# Side-chain replacements in a minibinder against a thioesterase

The target is 4-hydroxybenzoyl-CoA thioesterase/acyl-CoA thioester hydrolase.

Target sequence: MKEAQKGEFSLSVRVYIEDTDAGGIVYYVNYLKFMERARTEMMRSLGFDKAAVGGDGQLMVVHSAAVNYRKPARLDDELRVSAKVIQCRRSYLVFRQEVRRAGSEELLCEGEIKVACVDGQTMKPKAMPKAITEALNTEE

Starting binder sequence: GPRLLKKTDEFRVLAEIDPNGILIAKRFPNGSNFPTEMVAFVVPLSKEKQEELMEVMRKALNERPELSMKEMKEIVEKFLQ

Modelled complex:
Amino acid sequence: MKEAQKGEFSLSVRVYIEDTDAGGIVYYVNYLKFMERARTEMMRSLGFDKAAVGGDGQLMVVHSAAVNYRKPARLDDELRVSAKVIQCRRSYLVFRQEVRRAGSEELLCEGEIKVACVDGQTMKPKAMPKAITEALNTEE
Amino acid sequence: GPRLLKKTDEFRVLAEIDPNGILIAKRFPNGSNFPTEMVAFVVPLSKEKQEELMEVMRKALNERPELSMKEMKEIVEKFLQ
């Protein structure tokens, strides 16, 4: 499956010591960090970086996340972190994201993350640039 | 700190709203510190509304202890509308 241009993307992440707690497993909030990196790189691969999405005083912020933690990732694991847009609306996106151990594809963590476009000054909902919604709606 | 919203023979659900207005709720199997589910929200609410939201969540879990954190997400979304 091609990663970009279909609303789906994956990123390889190595687990470093700073990602783990004293027991050598990834601290649960760091899965959200890995997922955020995957979303950022997905947008970059489509031609959008932070400056492009903020060109009209806009910010893309996580509004909500629901996450299932199935098995811990550990120090030195290589992870494949996916991002797929499952809902694209005027002012927000919903992503389906999975964290899998590379090679085996063992599912470690999965979630749905709603990312809202807001005015950077007021933090109220704002329409995303049409270029973004068009890029995501061209092909699944 | 985190508040206990529900405890059953199998799991417990803890939730908190931090000073930045981020609600975090987690489900832990009894005897484990590794959560099986988490939901997080930006909840720009007054302190009174935060307490109301916590009670809505507690009531939902009392009616359906097994509701998923994805379902909890939907409940919180309706509260915020």
């Amino acid at each position: 499956m091609k990663e970009a241009q279909k609303g789906e993307f994956s990123l390889s992440v190595r687990v470093y010591i700073e990602d783990t707690d004293a027991g050598g497993i990834v601290y649960y909030v760091n899965y959200l960090k890995f997922m955020e990196r995957a979303r950022t790189e997905m947008m970059r691969s489509l031609g959008f970086d932070k400056a492009a999405v903020g060109g009209d005083g806009q910010l893309m912020v996580v509004h909500s996340a629901a996450v299932n933690y199935r098995k811990p990732a550990r120090l030195d694991d290589e992870l494949r972190v996916s991002a797929k847009v499952i809902q694209c609306r005027r002012s927000y996106l919903v992503f389906r994201q999975e964290v899998r151990r590379a090679g085996s594809e063992e599912l470690l963590c999965e979630g749905e993350i709603k990312v809202a476009c807001v005015d950077g000054q007021t933090m109220k909902p704002k329409a995303m640039p049409k270029a973004i919604t068009e890029a995501l709606n061209t092909e699944e | 700190g985190p508040r206990l919203l529900k405890k059953t023979d199998e799991f417990r659900v803890l939730a908190e709203i931090d000073p930045n207005g981020i609600l975090i709720a987690k489900r832990f199997p009894n005897g484990s510190n590794f959560p099986t589910e988490m939901v997080a929200f930006v909840v720009p609410l007054s302190k009174e509304k935060q307490e109301e939201l916590m009670e809505v969540m507690r009531k939902a879990l009392n009616e359906r202890p097994e509701l998923s954190m994805k379902e909890m997400k939907e409940i919180v979304e309706k509260f915020l509308q």

All structures and binding effects described here are computed, not measured.

## 1. P35W and M38F

In the starting binder, the current lead, loop residue Pro35 rests against target Tyr28 and Tyr69. Met38, on strand 4, touches target Tyr28 and Leu32 and pairs its backbone with Val67. Per the model, P35W with M38F probably lowers affinity sharply. No reliable complex emerges. The aromatic rings may crowd the surface around Tyr28, though neither can be blamed individually.

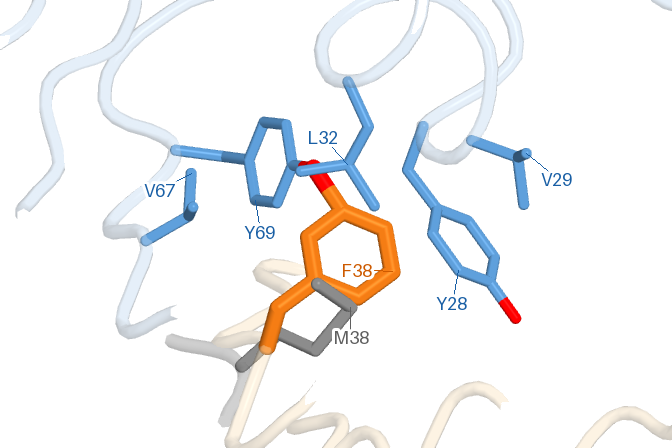
M38F near target Tyr28, Leu32 and Tyr69, with the old side chain gray, the new one orange and target residues blue. Dashes in these pictures mark polar contacts in a single prediction; the text follows the consensus of the predictions, so the two can differ.

## 2. T36F and K70N

Binder Thr36, on strand 4, shares a backbone hydrogen bond with target Tyr69, while Lys70, on helix 2, forms a salt bridge with target Glu112. This variant's predicted grip is far looser than before. Its placement is uncertain, and either the lost charge or the added bulk could be responsible.

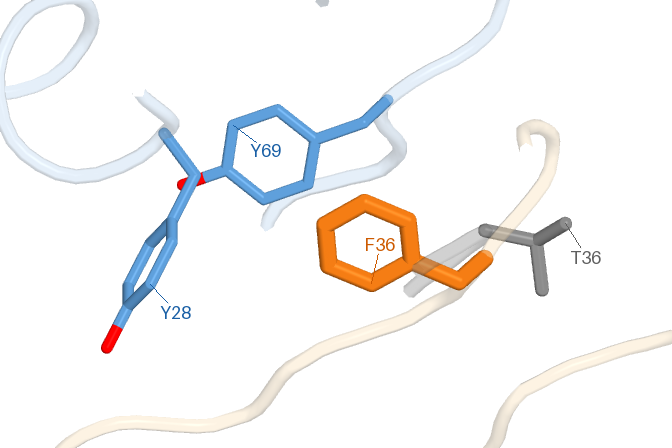
T36F beside target Tyr28 and Tyr69.

## 3. A25P, A40S and F41K

Binder Ala25, on strand 3, has no lasting target contact. On strand 4, Ala40 pairs with the backbone of target Ala65, and Phe41 lies against target His63 and Ser64. Once these replacements are in the sequence, affinity is expected to be much lower. No clear binding mode remains. Proline lacks an amide hydrogen and may disrupt strand 3, but its effect is not isolated.

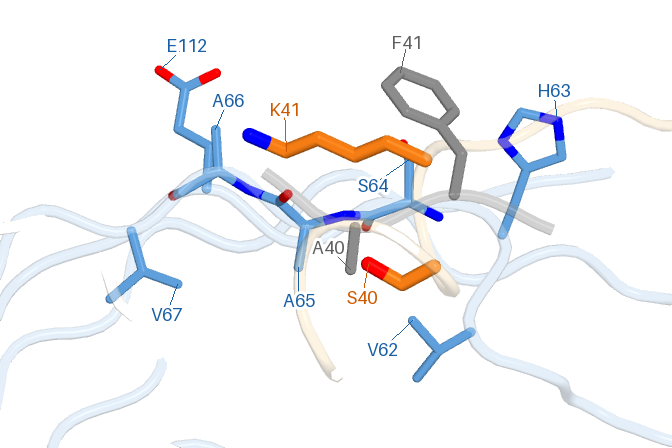
A40S and F41K laid onto the earlier design's pose, near target His63, Ser64 and Ala65.

## 4. M38R, V39A and F41I

Along binder strand 4, Met38 meets target Tyr28 and Leu32, Val39 meets Ala66, and Phe41 meets His63 and Ser64. When all three are replaced in the current lead, modelled binding is greatly weakened. The binder finds no convincing position, plausibly because the strand loses nonpolar surface while gaining a charge.

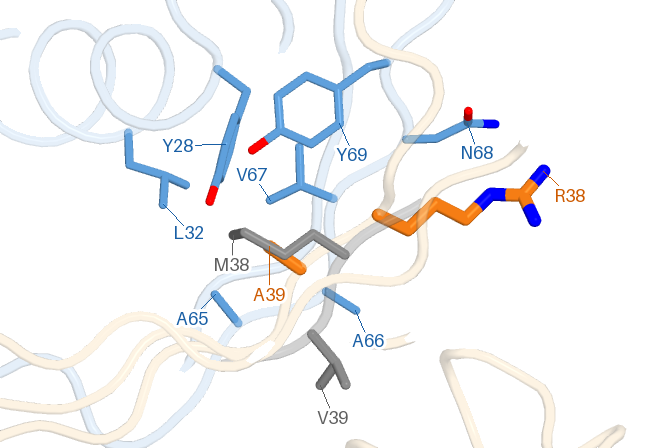
M38R and V39A near target Tyr28, Leu32 and Ala66.

## 5. F34L, E37I and F41R

The binder's loop residue Phe34 contacts target Ile25 and Tyr69. Its Glu37 only grazes target Val67 through Tyr69, and its Phe41 covers His63 and Ser64. Per the model, this combination probably lowers affinity severely. The complex is poorly defined, perhaps because both aromatic rings are gone.

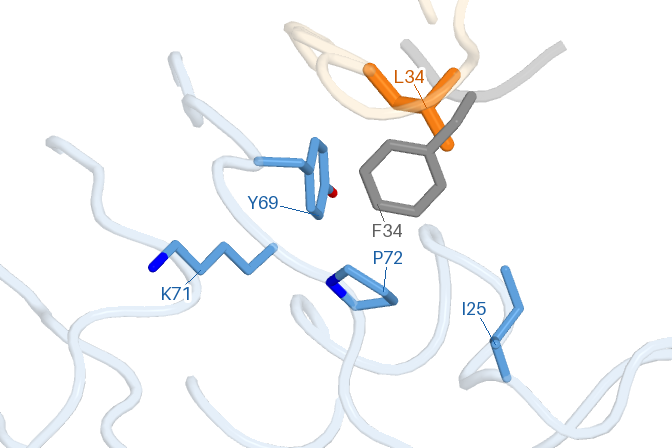
F34L among target Ile25, Tyr69, Lys71 and Pro72.

## 6. A40L

Binder Ala40 holds target Ala65 through a hydrogen bond between backbones. The A40L variant's computed grip is far looser than before. No dependable arrangement is found. Leucine's branched end may fit poorly where the strands pair, but there are no contacts to confirm this.

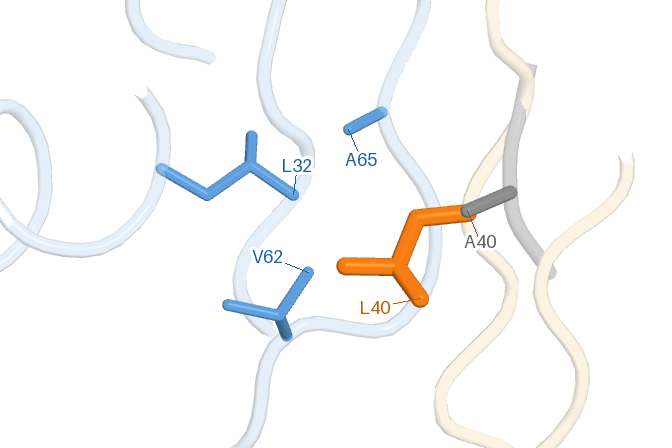
A40L near target Leu32, Val62 and Ala65.

## 7. F41L and E77V

Binder Phe41 sits on target His63 and Ser64, and Glu77, on binder helix 2, just brushes that serine. Once F41L and E77V are in the sequence, affinity is predicted to be much lower. The binder cannot be placed reliably. Given how little Glu77 touches, the missing ring is the likelier cause, although the effects are not separated.

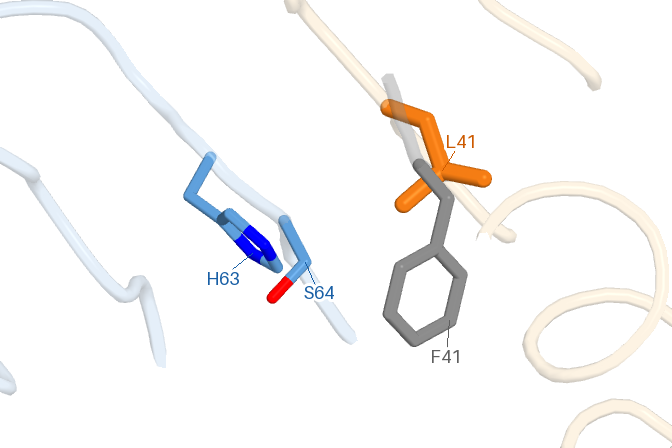
F41L beside target His63 and Ser64.

## 8. M38I

Binder Met38 extends to target Tyr28 and Leu32 while its backbone bonds to Val67. When M38I is introduced into the current lead, predicted binding is weakened. Isoleucine keeps the backbone bond and the Tyr28 contact, but trades Leu32 for target Tyr69. A shorter, β-branched chain apparently cannot match methionine's reach, even though both are hydrophobic.

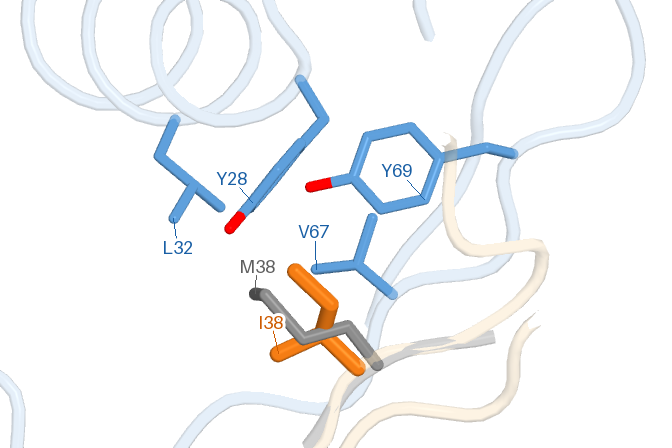
M38I among target Tyr28, Leu32, Val67 and Tyr69.

## 9. F41Y

This replacement adds a hydroxyl to binder Phe41, the ring against target His63 and Ser64. Per the model, F41Y probably lowers affinity by a wide margin. No trustworthy complex results. The hydroxyl may lack room, or shed water without finding a hydrogen-bond partner.

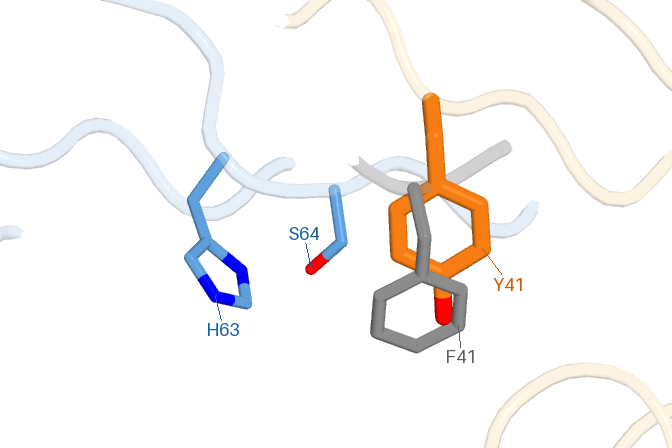
F41Y beside target His63 and Ser64.

## 10. M38D and K70T

Binder Met38 makes nonpolar contact with target Tyr28 and Leu32, and binder Lys70 pairs with target Glu112. This variant's modelled grip is much looser than before. Its docking is unresolved. Burying a carboxylate and removing a salt bridge could each be costly.

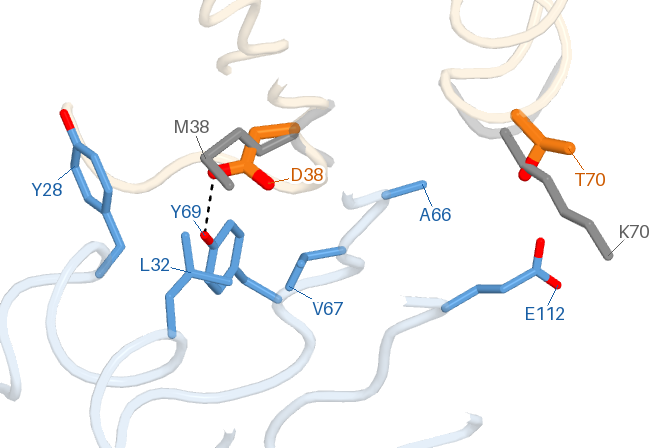
M38D and K70T with target Tyr28, Leu32 and Glu112.

## 11. E37H and A40Q

Binder Glu37 skims target Val67 through Tyr69, and binder Ala40 bonds to the backbone of Ala65. Once E37H and A40Q are in the sequence, expected affinity is about unchanged, and neither is kept. His37 contacts target Asn68, Gln40 preserves the backbone bond, and binder Met38 adds packing against target Val67. Since glutamine is accommodated here, size alone seems not to explain the A40L result.

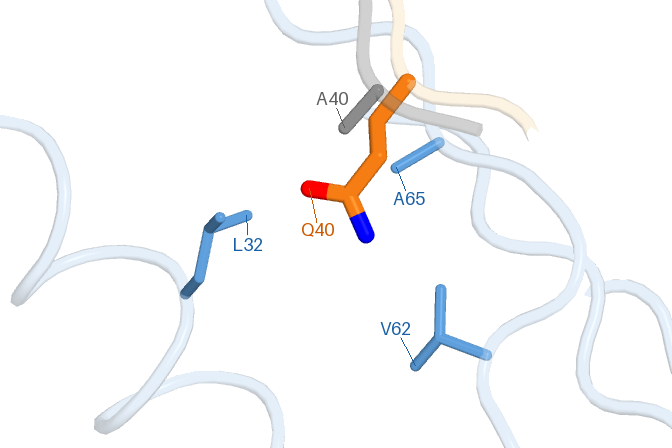
A40Q near target Leu32, Val62 and Ala65.

## 12. V39R

Binder Val39 rests on target Ala66. When V39R is introduced into the current lead, computed binding is left essentially unchanged, so the lead stands. Arginine still touches Ala66, while binder Met38 gains packing with target Val67 and binder Phe41 loses His63. Arginine's aliphatic stem probably stands in for valine, leaving its charge in water.

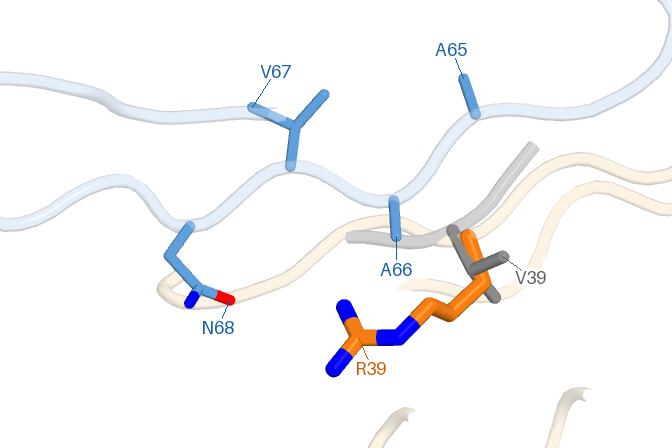
V39R along target Ala65 through Asn68.

## 13. I24Y

Ile24, on binder strand 3, makes no persistent contact with the target. Per the model, I24Y probably boosts affinity, and this variant becomes the current lead. The tyrosine has no persistent contact either, so direct contacts do not explain the gain. An effect on the binder's own sheet is possible.

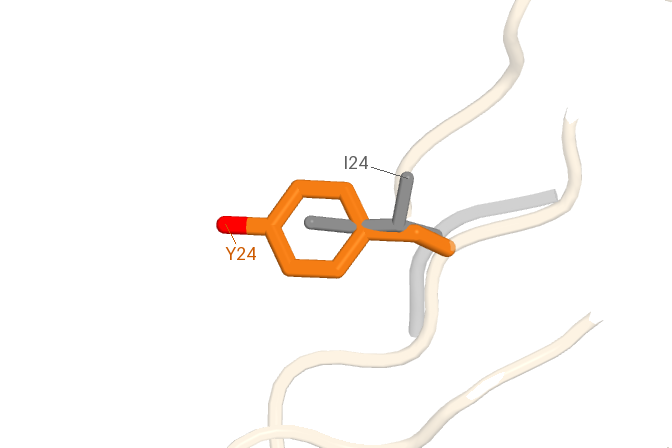
I24Y, with no target residue close enough to be drawn.

## 14. K26I and V39W

Lys26, on binder strand 3, lies against target Tyr28 and hydrogen-bonds to it. Binder Val39 now only brushes target Ala65 and Ala66. This variant's predicted grip is about as tight as before, and it is set aside.

Ile26 keeps the packing without the hydrogen bond, and Trp39 settles on Ala66. Binder Phe28 gains target Tyr28, and binder Phe34 gains target Tyr31 and Arg70. Helix 2, however, loses its salt bridge to target Glu112 and the contact between its Lys73 and target Ser64. The gains and losses may cancel.

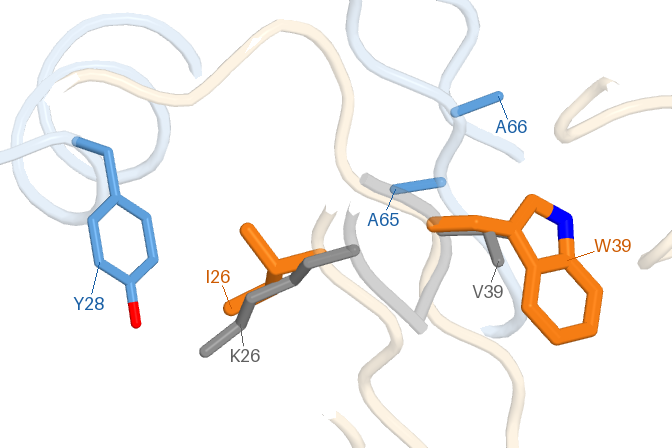
K26I and V39W with target Tyr28, Ala65 and Ala66.

## 15. F34G, V42P and K73L

In the current lead, Phe34 touches target Ile25, Tyr28 and Tyr69. Val42, on strand 4, contacts target His63 and bonds to its backbone. Lys73, on helix 2, hydrogen-bonds to target Ser64 and lies along Ser64 through Ala66. Once these replacements are in the sequence, affinity is predicted to be higher, and all three are carried forward.

Gly34 and Leu73 make no stable target contact, and Pro42 touches His63 without the backbone bond. Binder Met38 and Val39 gain packing on target Val67 and Ala66, respectively. The contacts, mostly losses, do not account for the improvement. Proline might stiffen the strand's end, but no single replacement can be credited.

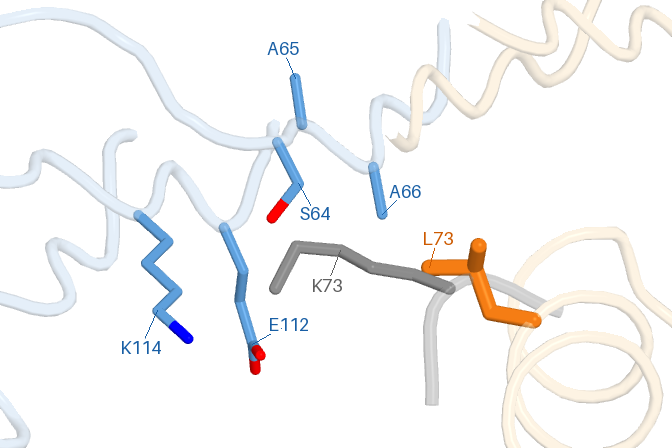
K73L near target Ser64, Ala66, Glu112 and Lys114.

## 16. F41K

Binder Phe41 still lies against target His63 and Ser64. When F41K is introduced into the current lead, modelled binding is weakened. Lysine touches His63 and hydrogen-bonds to its side chain and backbone, but leaves Ser64. Binder Pro42 loses His63, while binder Met38 gains target Tyr28 and Tyr69, and Leu73 gains Ser64. The new hydrogen bonds, which compete with water, seem not to repay the loss of the ring.

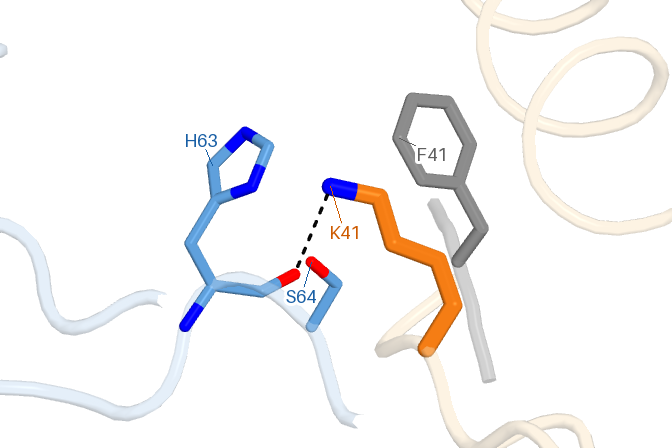
F41K beside target His63 and Ser64.

## 17. M38Q, F41V and K70R

The lead's Met38 packs against target Val67 and pairs with its backbone. Its Phe41 covers target His63 and Ser64, and its Lys70 bridges to Glu112. Per the model, these replacements probably lower affinity. Gln38 keeps the backbone bond but shifts its packing to target Tyr69, adding a hydrogen bond there. Val41 reaches only Ser64, and binder Arg70 retains the salt bridge. Reduced nonpolar packing at 38 or 41 is a plausible cause.

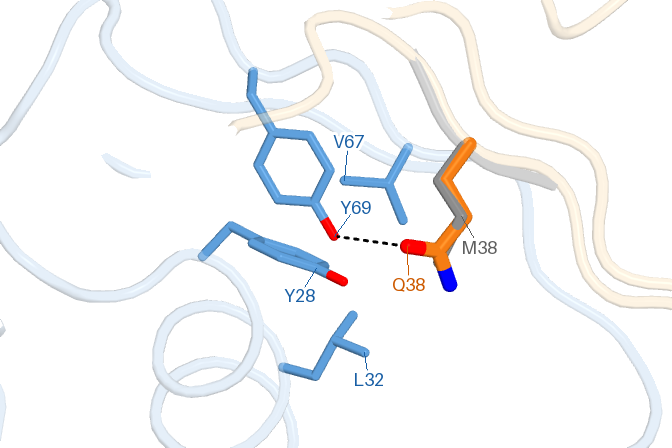
M38Q among target Tyr28, Leu32, Val67 and Tyr69.

## 18. M38R

Binder Met38, which engages target Val67 by packing and backbone pairing, is replaced alone. The M38R variant's computed grip is far looser than before. No well-defined complex remains. Arginine is long and flexible like methionine, so its bulky, charged tip is probably what this largely nonpolar patch rejects.

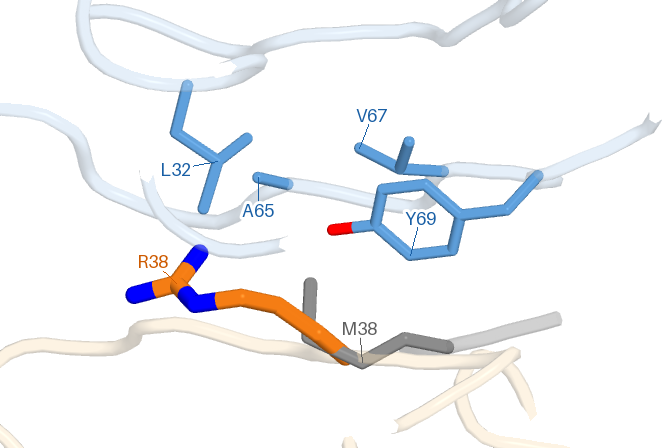
M38R near target Leu32, Ala65, Val67 and Tyr69.

## 19. K26A and G34F

Binder Lys26 touches and hydrogen-bonds to target Tyr28, while Gly34, in the binder's loop, has no regular partner. Once K26A and G34F are in the sequence, affinity is expected to be higher, and the variant becomes the current lead.

The restored Phe34 nestles among target Ile25, Tyr31, Tyr69, Arg70, Lys71 and Pro72. Ala26 still touches target Tyr28, now joined by binder Phe28 and Met38, and binder Tyr24 reaches target Val29. The ring may anchor the loop while the small alanine lets strand 3 approach, but their contributions are not separated.

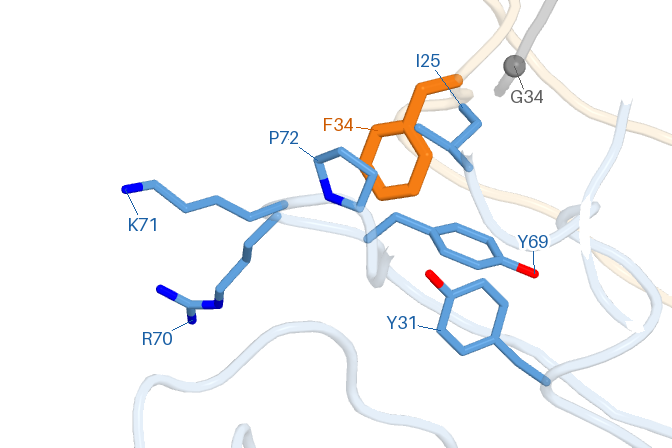
G34F among target Ile25, Tyr31 and Tyr69 through Pro72.

## The final design and what the target wants

Variant 19 is the best overall and is predicted to bind far better than the start. It carries I24Y, K26A, V42P and K73L.

Final sequence: GPRLLKKTDEFRVLAEIDPNGILYAARFPNGSNFPTEMVAFPVPLSKEKQEELMEVMRKALNERPELSMKEMLEIVEKFLQ

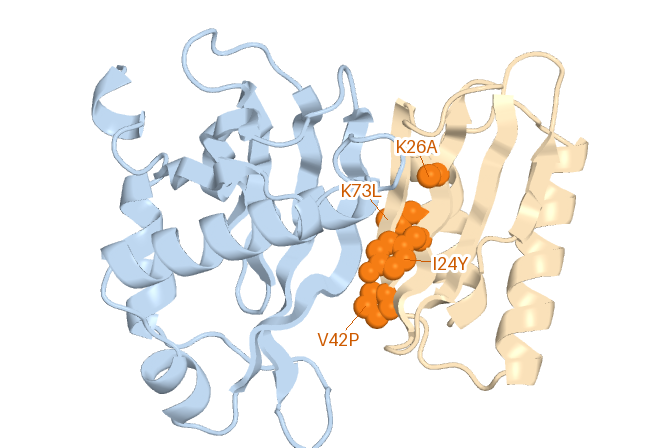
The final complex, with the target pale blue, the binder pale orange and side chains that differ from the start as orange spheres.

The predictions favor a binder strand that pairs with the target's own, joining the backbones of binder positions 36, 38 and 40 to target Tyr69, Val67 and Ala65. The clearest side-chain preferences lie on this strand: flexible, nonpolar Met38 against target Tyr28, Leu32, Val67 and Tyr69, and the unsubstituted ring of Phe41 over target His63 and Ser64.

Around that core, the favored design sets Phe34 and Pro35 against the target's tyrosines, Tyr24 on target Val29, a small Ala26 by target Tyr28, and a positive residue at 70 opposite target Glu112. Ala26, Phe34, Pro42 and Leu73 are supported only in combinations, and one improved variant lacks Phe34 altogether. Binder positions 37 and 39 appear more permissive.

The predictions argue against charge or β-branching at binder position 38, leucine at 40, and replacing Phe41, even with tyrosine. At 38 and 41, they favor well-fitted nonpolar packing over added hydrogen bonds.